# Substitutions in a minibinder against a DUF2808 domain-containing protein

The target is a DUF2808 domain-containing protein from Verrucomicrobiota.

Target sequence: MNFIHSLAHNLRLALCYAGLPRKSFFMRLPALLLALTLGSTSAFAGGIEVVRLLPEYMPAASFMRVSEYFNGKENTRGATILRTQPASREGFYFNLRTKSDTAIEVAWIELQIITPVSPEARTESFAISLPRGSHLTRFGLTGKDWPSPQARPVAWKIRLLSADGAELATQQSFLWSKPDASAPAPKKAE

Starting binder: DIITTIITIIETIEYRLKIRIWELLERRRTASEEERRRIVARIDRLLRIFEILRRIRRRLERLQ

Co-folded model of the target and the binder:
Amino acid sequence: MNFIHSLAHNLRLALCYAGLPRKSFFMRLPALLLALTLGSTSAFAGGIEVVRLLPEYMPAASFMRVSEYFNGKENTRGATILRTQPASREGFYFNLRTKSDTAIEVAWIELQIITPVSPEARTESFAISLPRGSHLTRFGLTGKDWPSPQARPVAWKIRLLSADGAELATQQSFLWSKPDASAPAPKKAE
Amino acid sequence: DIITTIITIIETIEYRLKIRIWELLERRRTASEEERRRIVARIDRLLRIFEILRRIRRRLERLQ
Repeated sequence: MNFIHSLAHNLRLALCYAGLPRKSFFMRLPALLLALTLGSTSAFAGGIEVVRLLPEYMPAASFMRVSEYFNGKENTRGATILRTQPASREGFYFNLRTKSDTAIEVAWIELQIITPVSPEARTESFAISLPRGSHLTRFGLTGKDWPSPQARPVAWKIRLLSADGAELATQQSFLWSKPDASAPAPKKAE
Repeated sequence: DIITTIITIIETIEYRLKIRIWELLERRRTASEEERRRIVARIDRLLRIFEILRRIRRRLERLQ
């Protein structure tokens, strides 16, 4: 490591000492700026970023807040909460934090999930509105749609879709894709 | 590098677990009720092992 750093440093010094032509320096500076702008335009469809996605089981008690004892209404602390069974708070949730450049009035979360008791993928769709900036959405299979606090999904895939059905973001678990049993050992993932 | 070697071994085990879990899911589709319960319990055990291995691998990857 030190040898490689010393070599790189000495090469840089030799190039500077040799007096790089001003035209060559000038020509490389615009190309560098262009490369930076091209790099900044990559990959972000729709101007939305998935900051974090945390799948976890959440008991009903985890949604209780002191204010509910006084007004009888669930205090979501600004999060959007979407349940397959609205009357049941307990379930397996995907806690999604997004950061959006713009407000998105109409969007969809598509959840595909495989469980040990249900080997065919179950699809759930949730209508959402996303404000500009950071936002937390908790969406889940609740009540009768989740078998127990100890149950775990085998695999899942989540797509965030625009009103027109365009994919704004996607996330999936490592186990989502069915392996090819004849394939060699996997290469580096993620 | 020993850390890289351990990471590669864990990744191989995770992939073999993935293959086995998917084989069990396929077998479950046609299984009897009693066989299905045994298959579900086995999948649950494999998922717990898989989660432990992913946590260990992620910790090792942060050392690089």

Every structure here is predicted, and every binding outcome is inferred from those structures rather than measured.

## Variant 1

Do E11H, V40L and L47F make the starting binder, our first reference, bind better?

No, it is predicted to bind worse. On the binder's second helix, V40 packs against target P116 and V117, and L47 against target V154; E11, on the first helix, has no steady contact. Larger side chains may crowd this patch, but the variant has no reliable pose to confirm that.

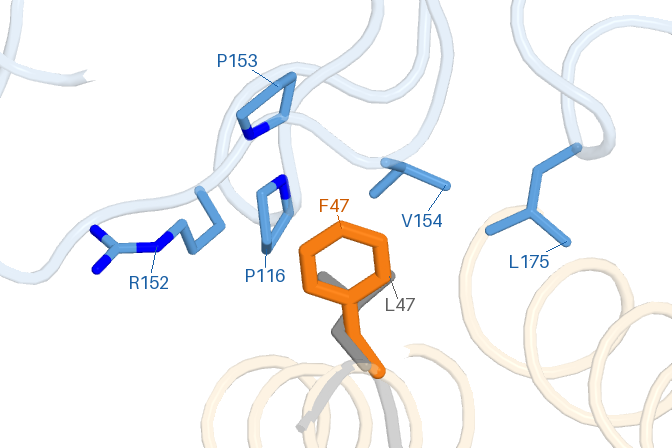
L47F overlaid on the reference pose near target P116, V154 and L175, with the old side chain gray, the new one orange and target residues blue. In every panel, a dashed line is a polar contact in that particular model; the text counts only contacts that most of the models share.

## Variant 2

Does the variant with E26R, V40W and L47F bind more tightly or more loosely than the reference?

More loosely, by prediction. Binder positions 40 and 47 again grow, while E26R reverses a charge that grazes target K178. Crowding and repulsion are both plausible, though the model cannot place this binder with confidence.

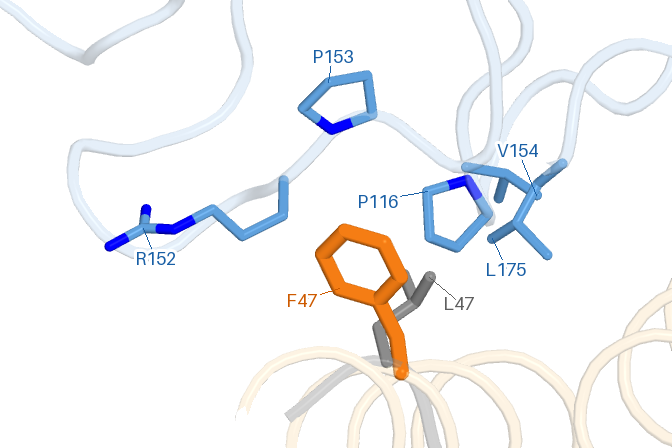
L47F overlaid on the reference pose near target P153, V154 and L175.

## Variant 3

How do I19S and L47Y look for binding?

Poor; predicted binding deteriorates. Binder I19 rests on target P179, and serine offers that ring little nonpolar surface. Tyrosine puts another aromatic where leucine meets target V154. No dependable pose emerges, so either could be responsible.

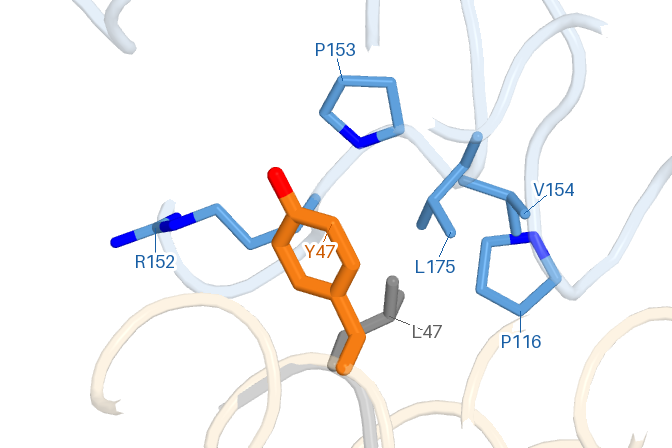
L47Y overlaid on the reference pose near target R152, V154 and L175.

## Variant 4

Do L25W and E51Y improve binding?

No, the computed binding is worse. Binder L25, on the first helix, touches target I114, while E51, on the second, has no steady partner. Tryptophan may be too bulky for the leucine's place, but the variant's position is too uncertain to tell.

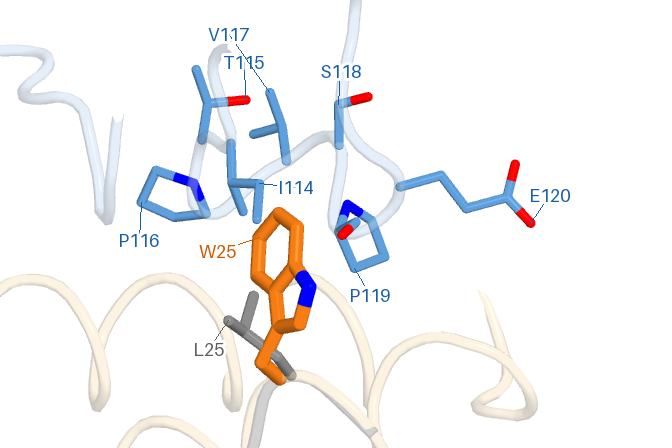
L25W overlaid on the reference pose beside target I114 through E120.

## Variant 5

Is binding tighter or looser with E11M and K18M?

Looser, according to the model, which finds no convincing pose. Binder K18 hydrogen-bonds to the backbone of target F174 and S177 and to the S177 side chain. Methionine keeps a long, flexible chain but lacks the amino group for those bonds. That is a likely cost, although E11M is not tested separately.

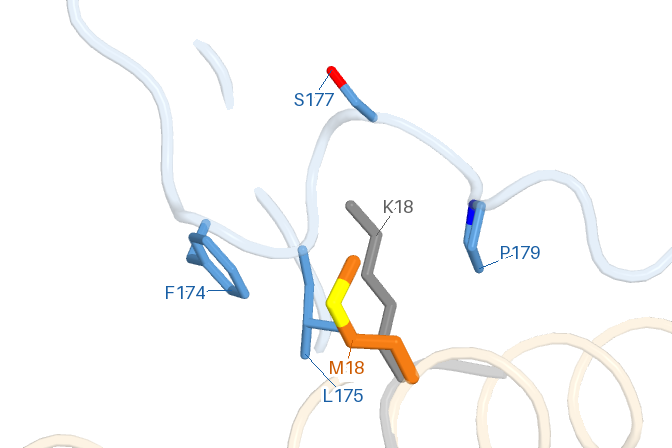
K18M with target F174, L175, S177 and P179.

## Variant 6

How do V40K, I43W and F50I look for binding?

Unfavorable; binding is expected to weaken. In the reference's second helix, V40 and I43 meet target P116, and F50 covers target F174 and L175. Adding charge, adding bulk and removing a ring could each disturb these nonpolar contacts, and no trustworthy pose distinguishes them.

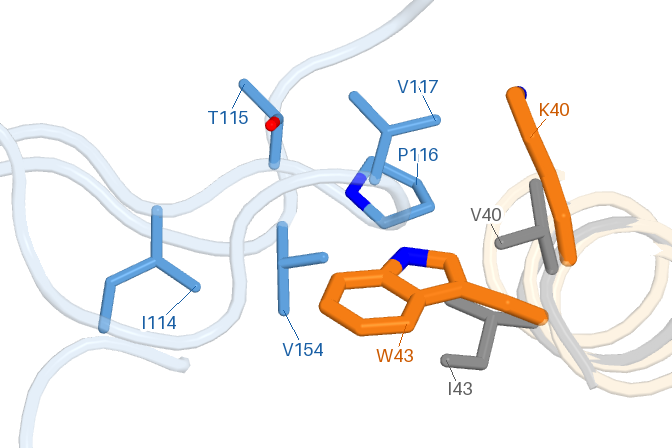
I43W and V40K overlaid on the reference pose near target I114, P116 and V117.

## Variant 7

Do E11L, R28W and F50H make the binder bind better?

Yes, predicted binding rises sharply. Binder R28, late in the first helix, hydrogen-bonds to the backbone of target P116 and V117. W28 instead packs along the whole loop from target P116 to P119, suggesting that a broad ring suits this proline-rich surface. Binder L11 gains target L36, while H50 keeps target F174 but releases L175.

Elsewhere, binder I21 gains target L175, and binder V40 and I43 leave target P116. The credit cannot be divided among the substitutions, and all three pass into the new reference.

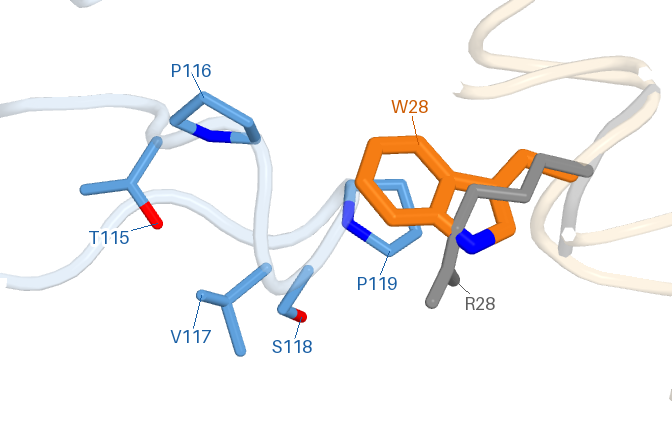
R28W beside target T115 through P119, with the old binder overlaid on the new pose.

## Variant 8

Does the K18Q and W28N variant bind more tightly or more loosely than this reference?

Far more loosely, in the prediction. Binder Q18 keeps a backbone bond to target S177 but loses those to target F174 and the S177 side chain. Binder N28 trades broad loop packing for a backbone bond to target P116. The pose shifts, and a new salt bridge from binder E26 to target K178 apparently cannot compensate.

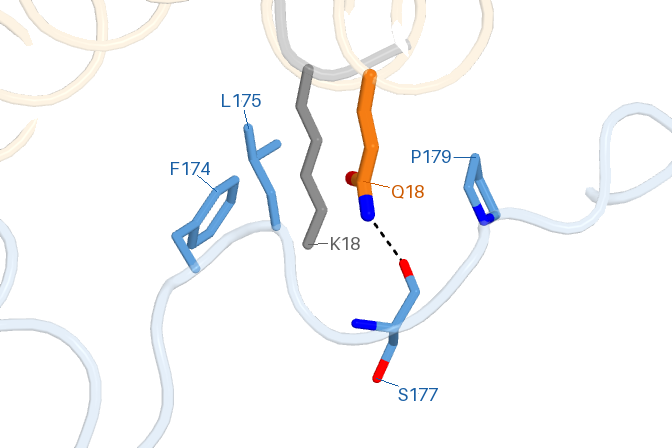
K18Q with target F174, L175, S177 and P179.

## Variant 9

How do I9A and I43F look for binding?

Very poor; modelled binding falls steeply. Shortening binder I9, early in the first helix, removes its contact with target F25. Binder I43 only brushes target V154, and F43 finds no steady partner. Binder L25 also loses target V154. Thinner nonpolar packing may contribute, though these contacts do not clearly explain so large a drop.

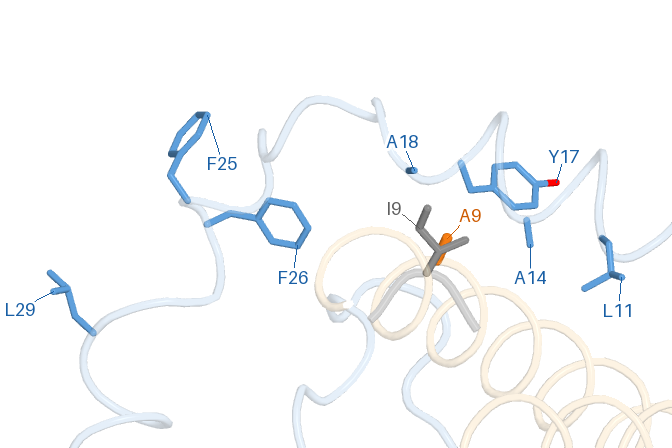
I9A near target A14, F25, F26 and L29.

## Variant 10

Do K18Q and L47Q strengthen binding?

No, it is predicted to be much worse. In a shifted pose, binder Q47 still packs on target V154, adds L175 and hydrogen-bonds to the backbone of target P153 and V154. Binder Q18 again loses its bonds to target F174 and the S177 side chain. The recurring loss suggests that lysine's reach and charge matter here.

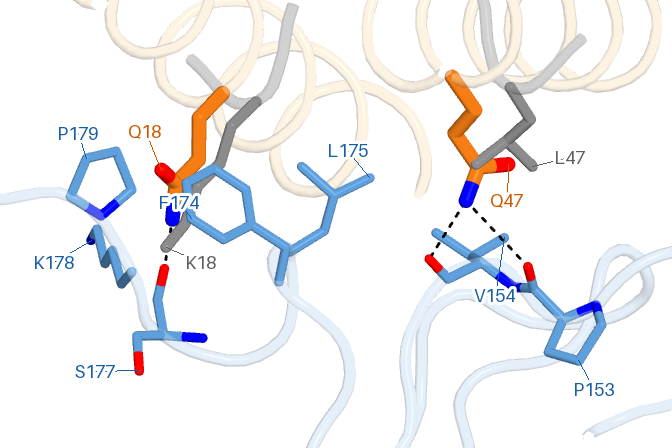
K18Q and L47Q with target P153, V154, F174, L175 and S177.

## Variant 11

Is binding tighter or looser with E14D, Y15F and I43Q?

Much looser, as computed. In the reference, binder E14 lies against target F174, Y15 against target P179, and I43 just reaches target V154. The substitutions shorten the first, remove a hydroxyl from the second and make the third polar. With no credible pose, the cause stays open.

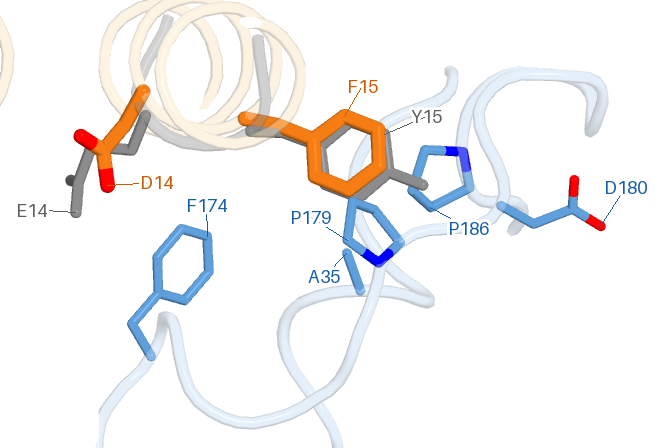
Y15F and E14D overlaid on the reference pose near target F174, P179 and D180.

## Variant 12

How do E26Q and H50N look for binding?

Very poor; predicted binding drops heavily, and the pose is uncertain. E26Q neutralizes a binder charge at the edge of target K178. H50N removes the binder ring that rests on target F174, leaving a smaller amide that may cover the phenylalanine less well. Either could matter.

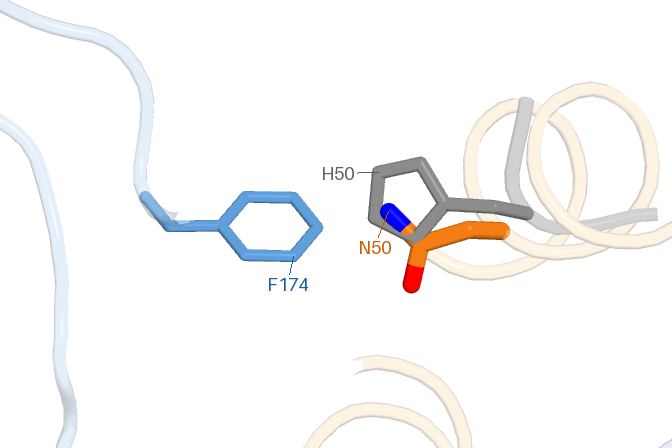
H50N beside target F174.

## Variant 13

Do I19V and D44M make the binder bind better?

Yes, predicted binding goes up. Binder V19 preserves the contact with target P179. On the second helix, D44 has no steady partner, whereas M44 packs against target R152, perhaps along the arginine's nonpolar stem.

The pose shifts: binder W28 gains target I114 and V154, and W22 gains a backbone bond to target S177. Binder I9 loses target F25, so that contact appears dispensable. Both substitutions join the reference, their separate effects unknown.

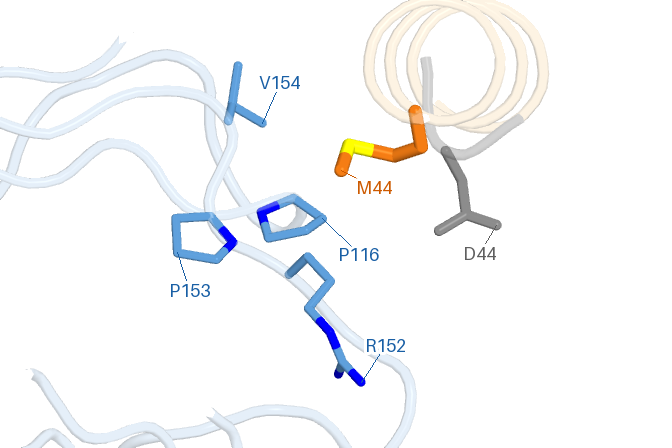
D44M with target P116, R152, P153 and V154.

## Variant 14

Does the I21L and E33G variant bind more tightly or more loosely than the updated reference?

More tightly, by prediction. Binder L21 touches target L175 as isoleucine did, and the pose adjusts so that binder L25 joins it. Position 33, in the loop between the binder's helices, has no steady target contact before or after. Leucine may fit better, or glycine may ease the turn. Both are carried forward.

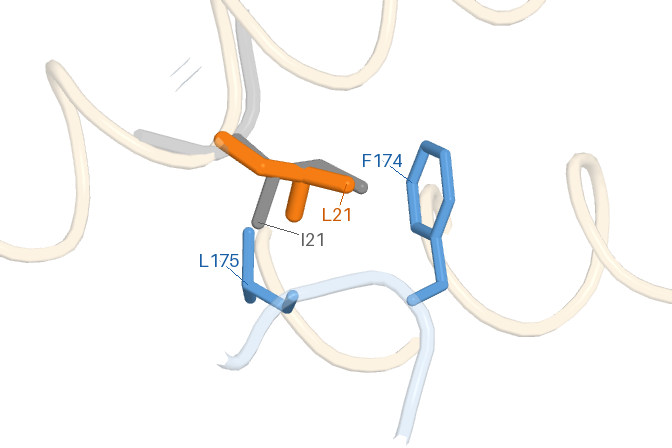
I21L with target F174 and L175.

## Variant 15

How do W28F and H50L look for binding?

Very poor; computed binding declines sharply. Binder W28 spans target I114, P116, S118, P119 and V154, while F28 retains only S118 and P119. Binder L50 still touches target F174. The smaller ring at 28 is the likelier cause, suggesting that tryptophan's size matters as well as its aromatic character.

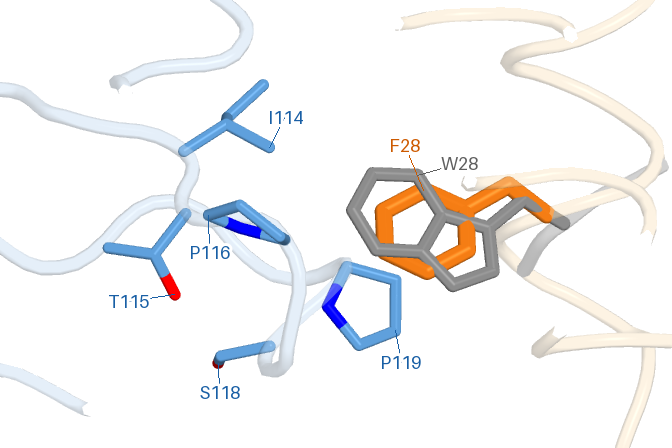
W28F near target I114, P116, S118 and P119, with the old binder overlaid on the new pose.

## Variant 16

Do W22T, W28N and H50V improve binding?

No, the prediction is far worse. Binder W22, midway along the first helix, packs against target L175 and S177 through P179, and hydrogen-bonds to the L175 and S177 backbone. T22 keeps only P179. In the shifted pose, binder N28 merely grazes target P119, though V50 retains target F174. Losing both tryptophans probably strips away too much contact surface.

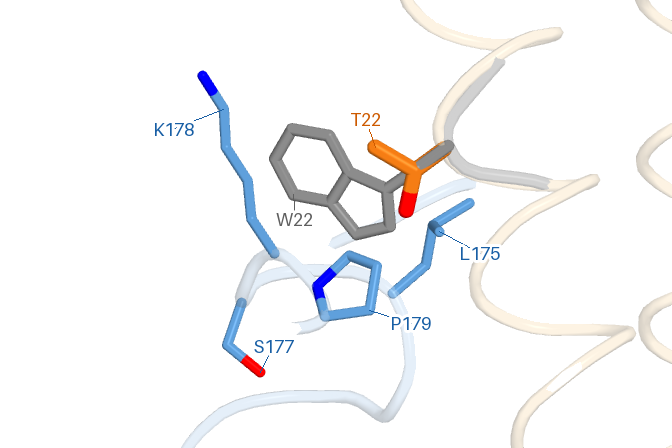
W22T near target L175, S177, K178 and P179, with the old binder overlaid on the new pose.

## Variant 17

Is binding tighter or looser with E14M, Y15E and H50F?

Far looser, in the model. Binder Y15 packs on target P179 and A183 and hydrogen-bonds to the backbone of target D180. E15 only skims this region and brings a negative charge near D180. Binder M14 grazes target F174 and F50 packs on it, much like their predecessors, so losing the tyrosine is the likeliest explanation.

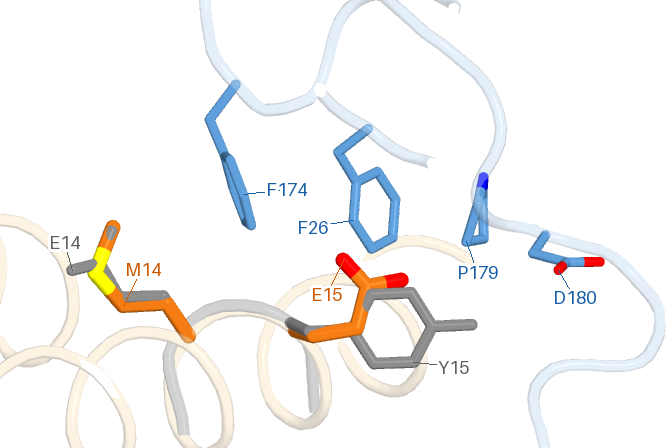
Y15E and E14M near target F174, P179 and D180, with the old binder overlaid on the new pose.

## What the predictions favor

The best design is variant 14, carrying E11L, I19V, I21L, R28W, E33G, D44M and F50H. It has a confidently modelled interface and is predicted to bind far better than the start.

Final binder: DIITTIITIILTIEYRLKVRLWELLERWRTASGEERRRIVARIMRLLRIHEILRRIRRRLERLQ

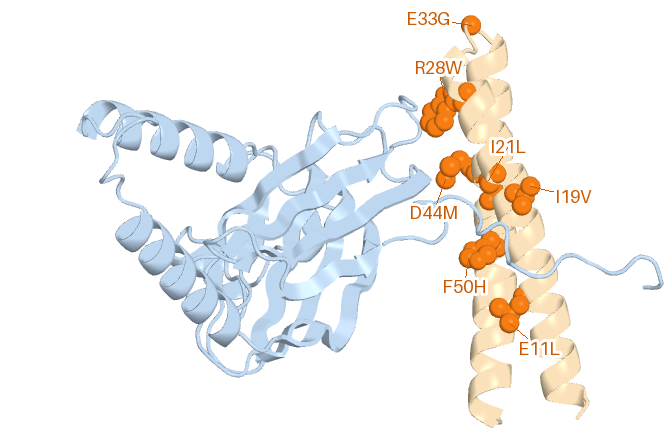
The final complex, with the target pale blue, the binder pale orange and side chains that differ from the start as orange spheres.

Along target F174 through D180, the predictions favor binder Y15 for packing and a backbone bond, K18 for hydrogen bonding, and W22 for both. Across the target's P116 to P119 loop and neighboring I114 and V154, they favor the broad ring of binder W28.

Moderate nonpolar side chains fill in around these: binder V19 on target P179, L21 and L25 on L175, V40 on P116, M44 on R152, and L47 on V154 and L175. Binder H50 meets target F174, though other residues also make that contact.

Because every variant combines substitutions, single-position preferences remain inferences. The predictions argue against replacing binder K18, shrinking either interface tryptophan, putting an acid at 15, or crowding positions 25, 40, 43 and 47 with aromatic rings.